# Designing a minibinder against phenylacetate-CoA oxygenase

The starting design is a 91-residue minibinder that lays two helices against phenylacetate-CoA oxygenase from Thermus. All structures here come from computer models, and effects on binding are predicted from them, not measured.

Target sequence: MVERYWEALKGVKDPEVPVLSVVEMGMVRGLEAEGEKVRVRFRPTFSGCPAQRLIQEEIRRALLEAGAKEVEVVTDLSPWSTEELSPEARAKLQGFGIAPPLPLALAEEALPPCPRCGSPDVVLRNPFGPALCKALYQCRACGEVFEAFKAV

Starting sequence: GIEELFEMMRILIKINHRLTKMEMSFKRIEFRLEQMKKSKEVKKDKKIVEKKIEITIKIREIVIKMKMIVQMMEMIAVEIEKIKREIEKNQ

Folding the sequences together gives this model.
Amino acid sequence: MVERYWEALKGVKDPEVPVLSVVEMGMVRGLEAEGEKVRVRFRPTFSGCPAQRLIQEEIRRALLEAGAKEVEVVTDLSPWSTEELSPEARAKLQGFGIAPPLPLALAEEALPPCPRCGSPDVVLRNPFGPALCKALYQCRACGEVFEAFKAV
Amino acid sequence: GIEELFEMMRILIKINHRLTKMEMSFKRIEFRLEQMKKSKEVKKDKKIVEKKIEITIKIREIVIKMKMIVQMMEMIAVEIEKIKREIEKNQ
Repeated sequence: MVERYWEALKGVKDPEVPVLSVVEMGMVRGLEAEGEKVRVRFRPTFSGCPAQRLIQEEIRRALLEAGAKEVEVVTDLSPWSTEELSPEARAKLQGFGIAPPLPLALAEEALPPCPRCGSPDVVLRNPFGPALCKALYQCRACGEVFEAFKAV
Repeated sequence: GIEELFEMMRILIKINHRLTKMEMSFKRIEFRLEQMKKSKEVKKDKKIVEKKIEITIKIREIVIKMKMIVQMMEMIAVEIEKIKREIEKNQ
């Protein structure tokens, strides 16, 4: 019974990172079912992000479509970290053209290497503001422009 | 209603993604134009390449301003949702 709801959530993508599901992002901390009442523990990845409210609504709708009659979304305030992304999730980011987050130990000192040519000679082109989980970089060797997931 | 608000949020996120793709494209064009400017192969129309670079930069700056506006609209949508929930709570 609970397995049906987990499968439904695997179909809910993060609208900012559509290659990954909310499950792959580590946003679902727990899922409990009592008959047709479902409680999901949702952990936001980024404080103040407008997409977080949309994600909660998409979770609710997915569970209702999977057969739930009542859905309670409970916020989990435990901090989220990019260290929680699995090797599989990191590979999906790479395949989508998004540089996966660097290990936290390296994040302040290192820049992501160019995904096209491997060059370390990259520059930050647009941080797009502190609220976003991604930044734009450009390789000065080959000119490739790519997104990178910010480590947190 | 709330449903229409969430649909607007979906649209704004999609617009922001498209604007990001535009920004990336113009940065790639700018790189190629700068390489052309440095090359000996730009024999007679270096001034034209410089003008193209200038135009490309201006367009990229407009795209960045549009992204800032879309981000502000996303934040406004969040505030409207908070207000609507507060009104429902005070019934």

The binder's first helix makes most of the contacts. Its E3, F6 and R10 meet a target helix carrying R53, L54, E57, E58 and R61, while its E23, M24, K27 and R28 lie across the target's strands, around L136 and V145. The second helix rests against the target's P50 and R53. Each candidate is made from, and compared with, the best design so far, called the parent.

## 1. What do E to K at position 23 and V to A at position 78 do?

Together they are predicted to improve binding. Binder residue 23 gives up its hydrogen bond to the target's N126 but stays against L136. The smaller A78 leaves the target's P50, which the binder's M9 and A77 now touch. The helices may settle better around this proline, though neither mutation can be credited alone. Both are carried forward.

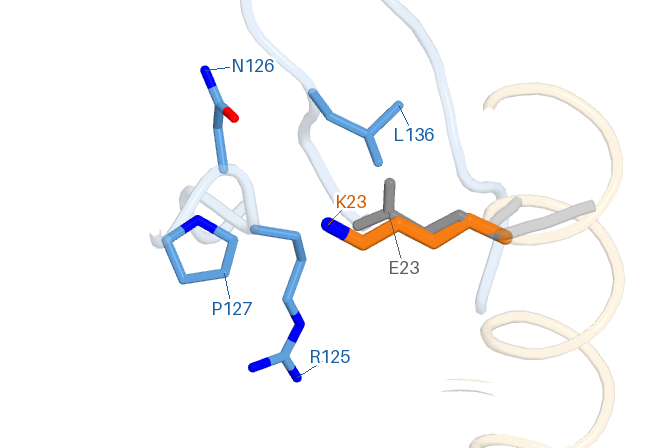
E to K at position 23 near the target's R125, N126 and L136, with the old side chain gray, the new one orange and target residues blue. Here and below, any dashes link polar atoms that lie close in one sampled model; some don't hold up in repeat predictions, and the text doesn't count them.

## 2. How does K to M at position 67 fare?

This candidate is expected to be a much weaker binder, and it cannot be placed reliably on the target. The binder's K67 has no lasting target contact in the parent, so the contacts do not explain the loss. The parent stays.

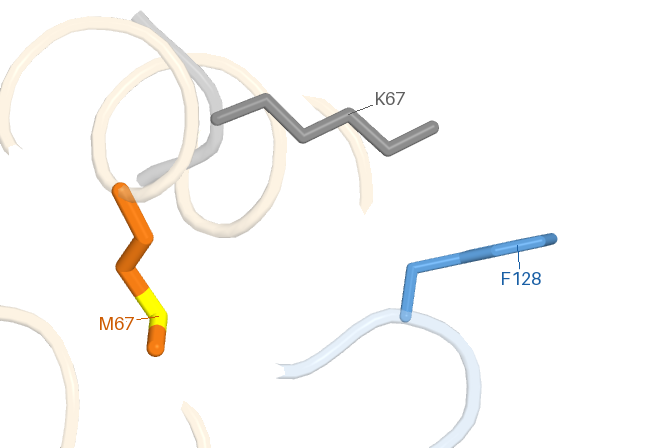
K to M at position 67, overlaid on the parent's pose, near the target's F128.

## 3. What about K to E at position 23 with K to E at position 84?

The pair is predicted to be very harmful, leaving the binding position uncertain. In the parent, K23 touches the target's L136 and K84 lies along its R53. Two charge reversals arrive together, so the blame cannot be assigned, and neither is kept.

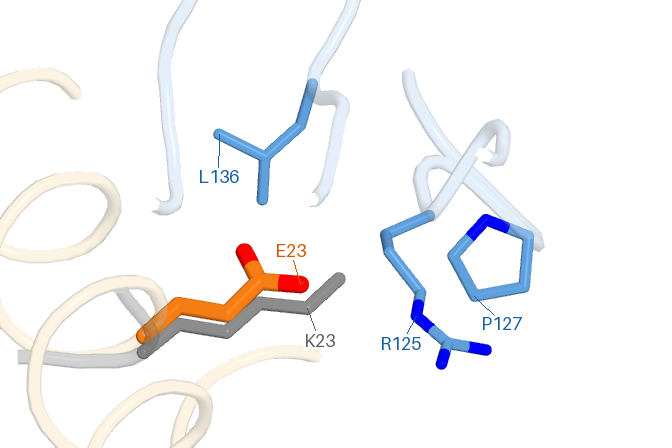
K to E at position 23, overlaid on the parent's pose, near the target's R125, P127 and L136.

## 4. What follows from E to K at position 3 and M to W at position 24?

Binding is predicted to be severely impaired, and no dependable pose emerges. The parent's E3 forms a salt bridge with the target's R61, which lysine cannot do. Its flexible M24 fits against the target's L136, V145 and F146, where a rigid tryptophan may be too bulky. Either could be responsible, and both are dropped.

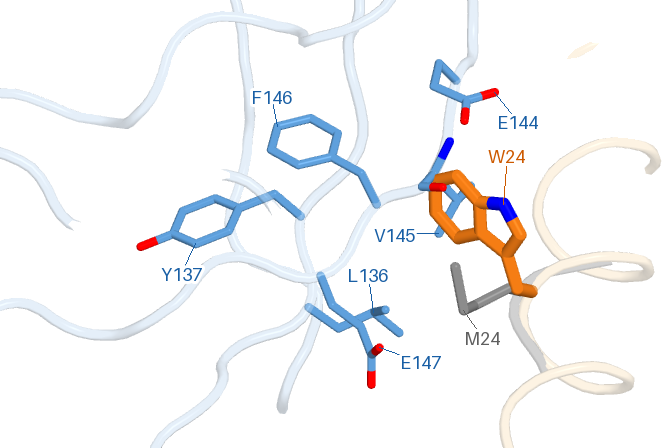
M to W at position 24, overlaid on the parent's pose, near the target's L136, V145, F146 and E147.

## 5. What happens with K to L at position 27?

The result is expected to be a stronger binder. The binder's lysine sits near the target's R125, a like charge. Leucine nestles against R125 and V145 and keeps the backbone hydrogen bond with Q138, while the binder's K23 gains a hydrogen bond to the backbone of R125. Trading repulsion for nonpolar contact probably explains the gain. This becomes the parent.

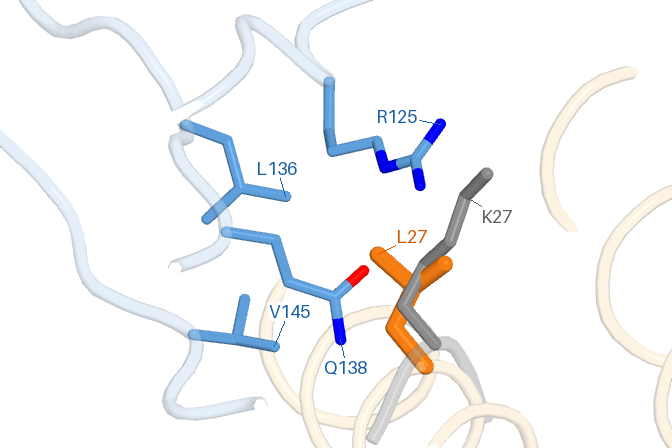
K to L at position 27 among the target's R125, L136, Q138 and V145.

## 6. Do K to E at position 67 and E to A at position 88 matter?

They are predicted to be harmless but bring no clear gain. The binder loses K67's contact with the target's F128 and E88's faint one with R53, while its E81 gains contact with R53. The lost contacts seem dispensable. The parent is unchanged.

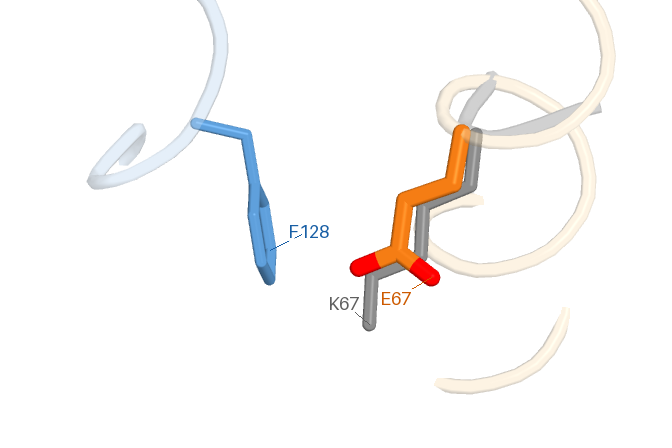
K to E at position 67 near the target's F128.

## 7. How do K to E at position 23 and L to R at position 27 play out?

A far weaker binder is expected, with no trustworthy placement. In the parent, K23 hydrogen-bonds to the backbone of the target's R125, and L27 lies against R125 and V145. Arginine plausibly brings back the repulsion that leucine removed, though the pair cannot be separated. Neither is retained.

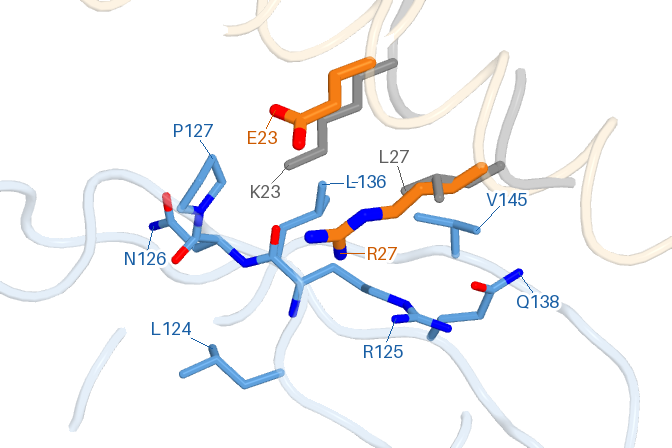
L to R at position 27 and K to E at position 23, overlaid on the parent's pose, near the target's R125, N126, L136 and V145.

## 8. What does E to H at position 74 change?

Predicted binding is about the same. The binder's glutamate has no consistent partner on the target, whereas histidine reaches P50. That added contact apparently counts for little, and the parent stands.

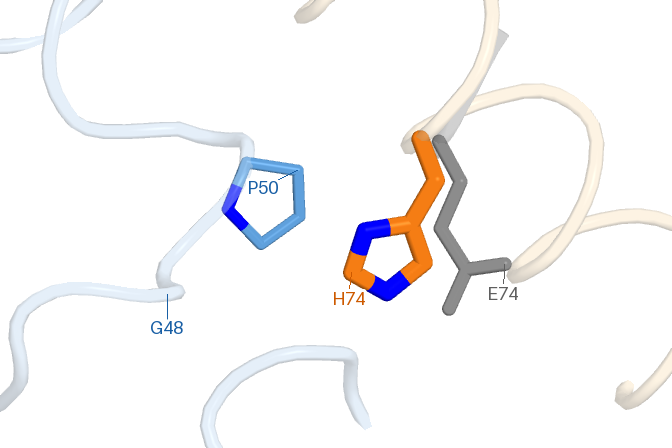
E to H at position 74 near the target's G48 and P50.

## 9. What comes of E to A at position 3 and R to K at position 28?

These mutations are predicted to impair binding greatly. Alanine loses the salt bridge to the target's R61. Lysine keeps the salt bridge to the target's E144 and the contact with V145, but not arginine's hydrogen bond to the V145 backbone. Either lost polar link could matter, and the candidate is set aside.

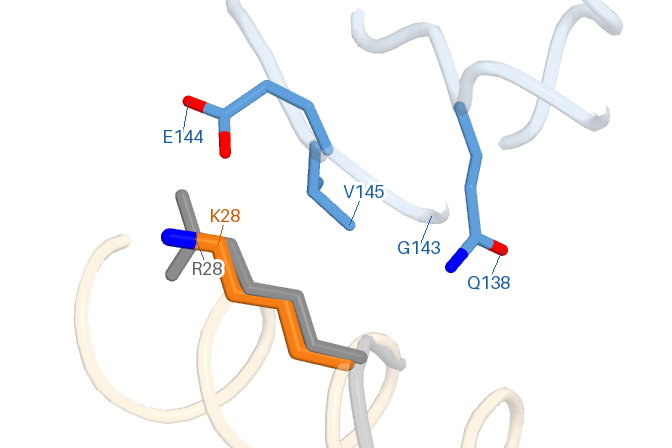
R to K at position 28 near the target's E144 and V145.

## 10. How about F to L at position 31 with I to V at position 80?

This combination is expected to be a weaker binder. The binder's F31 covers the target's R140, C142 and G143, whereas leucine touches Q138 instead. Valine at position 80 still meets the target's R53. Losing the broad aromatic ring is the likelier cause, though it is not tested alone. Neither is kept.

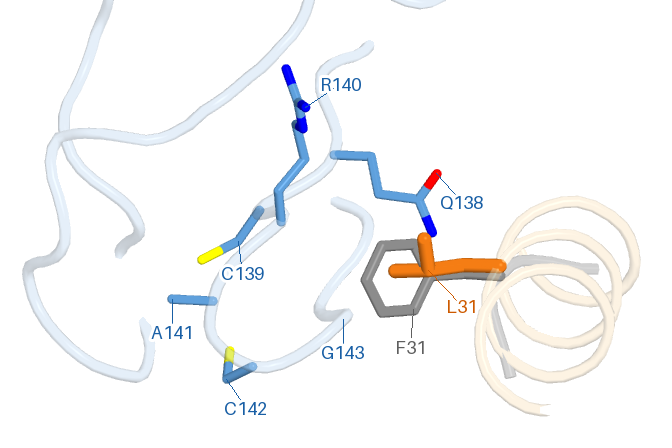
F to L at position 31 near the target's Q138, R140, C142 and G143.

## 11. Where do E to F at position 3 and I to V at position 13 lead?

They are predicted to be strongly harmful. Phenylalanine finds nothing to replace the salt bridge with the target's R61, while valine still touches the target's P15. Farther off, the binder's M9 and K23 lose contacts. All the replacements of E3 so far fare badly, suggesting that its charge matters, but each has a companion mutation. The parent remains.

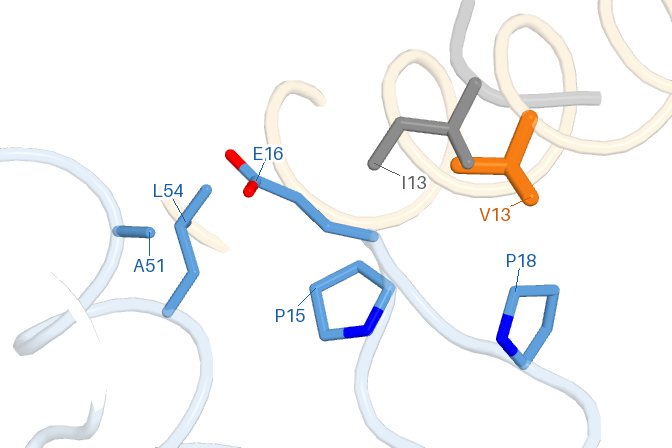
I to V at position 13 near the target's P15, A51 and L54.

## 12. Does V to M at position 70 make a difference?

It is predicted to be essentially neutral. The binder's valine makes no lasting target contact, and the longer methionine only grazes the target's A131, while the binder's K67 leaves F128. The extra reach seems to offer little, and it is not adopted.

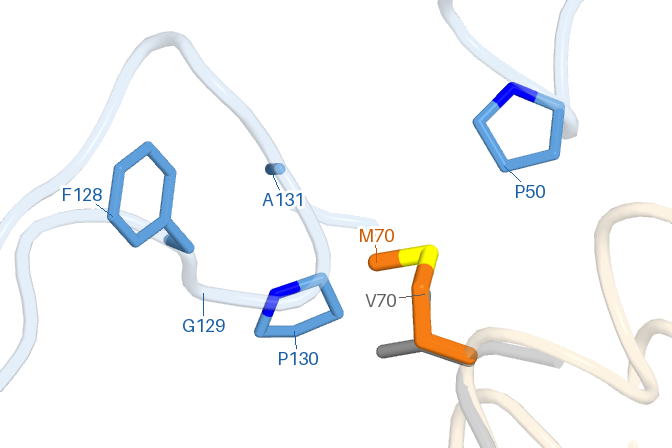
V to M at position 70 near the target's F128, P130 and A131.

## 13. What results from K to E at position 23 and V to Q at position 63?

The two are predicted to be helpful. The binder's E23 regains its hydrogen bond to the target's N126. Q63 trades valine's contact with the target's P127 for a hydrogen bond to the R125 backbone, previously supplied by K23. The binder's E30 also forms a salt bridge with R125, and its T20 meets F128 and E147.

Glutamine taking over the backbone bond may be why E23 suits this candidate, unlike candidates 3 and 7, although their other mutations differ too. Both changes enter the parent.

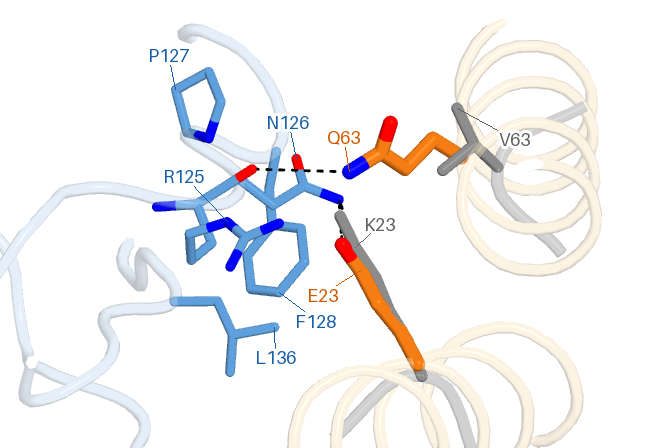
K to E at position 23 and V to Q at position 63 near the target's R125, N126, P127 and L136.

## 14. What is the effect of E to L at position 23 and M to Y at position 24?

Predicted binding falls sharply. Leucine stays against the target's N126 and L136 but cannot hydrogen-bond to N126. Tyrosine keeps methionine's contacts and adds a hydrogen bond to the target's E147, yet the binder loses E3's salt bridge and R28's backbone bond. As with tryptophan, a large ring at position 24 may shift the helix, though neither is tested alone. Both mutations are discarded.

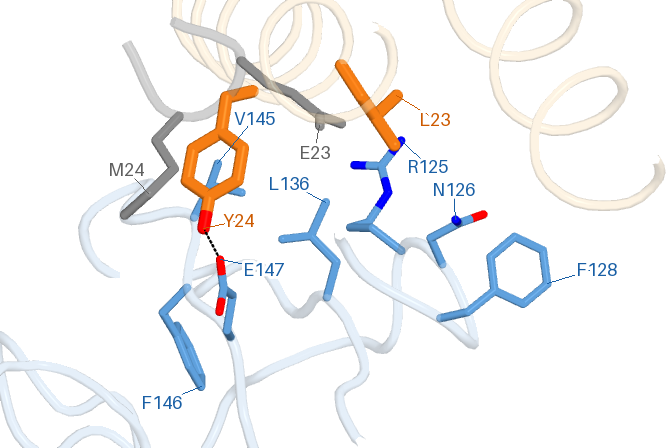
M to Y at position 24 and E to L at position 23 near the target's N126, L136, V145 and E147.

## 15. How do V to E at position 70 and E to T at position 81 perform?

This is expected to be a much weaker binder. Position 70 loses its light touch on the target's F128 and L132, threonine gives up the salt bridge with R53, and the binder's Q63 loses its bond to the R125 backbone. The salt bridge is a plausible cause, but so is a new charge near nonpolar residues. The parent is retained.

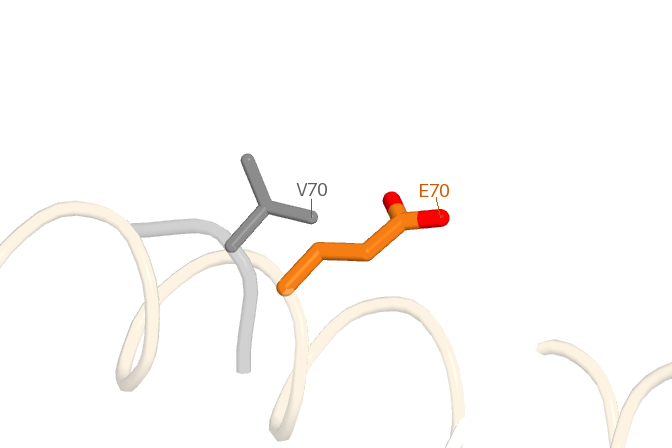
V to E at position 70, with the old binder overlaid on the new pose and no target residue near enough to draw.

## 16. What does E to H at position 74 do in this parent?

Here it is predicted to be very harmful, despite being neutral in candidate 8. The binder's glutamate brushes the target's P50 and A131, and histidine holds neither. Distant contacts also vanish, including E3's salt bridge with the target's R61. The local contacts hardly explain so large a loss, but a mutation's effect can depend on its parent. It is not kept.

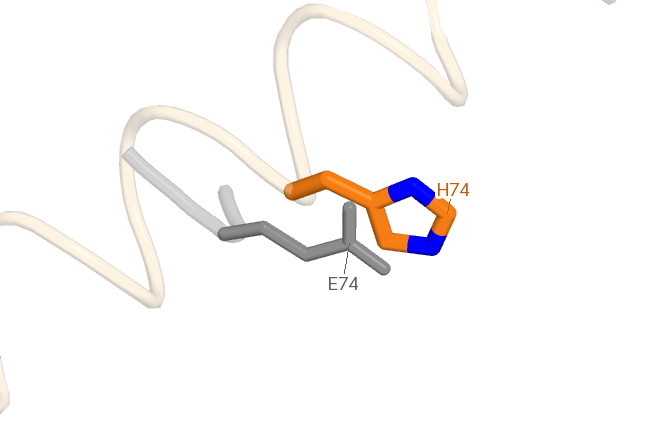
E to H at position 74, with the old binder overlaid on the new pose and no target residue near enough to draw.

## 17. What about K to Q at position 84?

The swap is predicted to be harmless, with binding about level. Both side chains lie along the target's R53, so a positive charge seems unnecessary here. The parent stays.

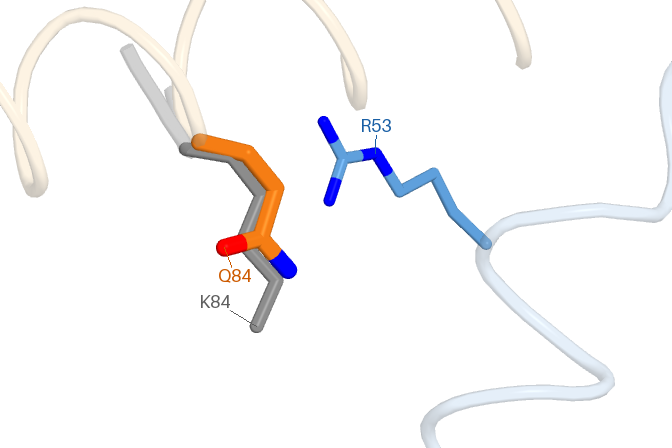
K to Q at position 84 beside the target's R53.

## The resulting design

Candidate 13 is the best overall, with a confidently modelled interface, and is expected to be a far stronger binder than the start. It carries K to L at position 27, V to Q at position 63 and V to A at position 78, with position 23 back at glutamate.

Final sequence: GIEELFEMMRILIKINHRLTKMEMSFLRIEFRLEQMKKSKEVKKDKKIVEKKIEITIKIREIQIKMKMIVQMMEMIAAEIEKIKREIEKNQ

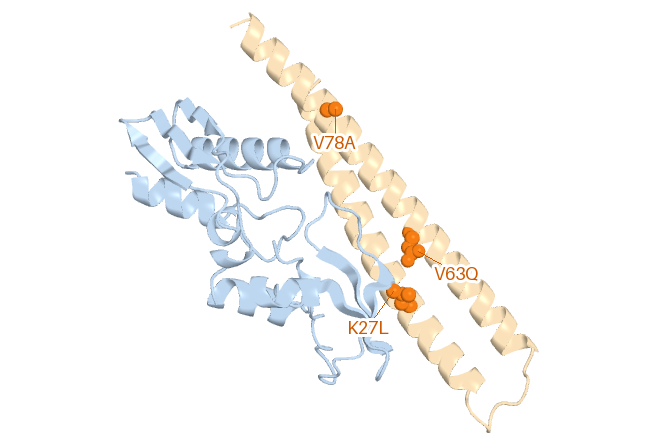
The final complex, with the target pale blue, the binder pale orange and side chains that differ from the start as orange spheres.

## What does this target want from a binder?

On the target's strands, the predictions favor nonpolar side chains against L136 and V145: a flexible methionine at binder position 24 and, best supported, leucine at 27. Around them, the binder's E23 hydrogen-bonds to the target's N126, Q63 and R28 bond to the backbone of R125 and V145 respectively, and E30 pairs with R125. The binder's F31 covers the target's R140 loop.

On the target's helical side, the favored design pairs its E3, R10 and E81 with R61, E58 and R53 respectively. Its nonpolar F6, M9, M73 and A77 cover the patch around the target's P50 and L54.

The predictions lean against a positive charge at position 27, large rings at 24, and replacing E3, R28, F31 or E81, though most of that evidence comes from paired mutations. They also caution against methionine at 67 and, in the final design, histidine at 74, for reasons the contacts leave unclear.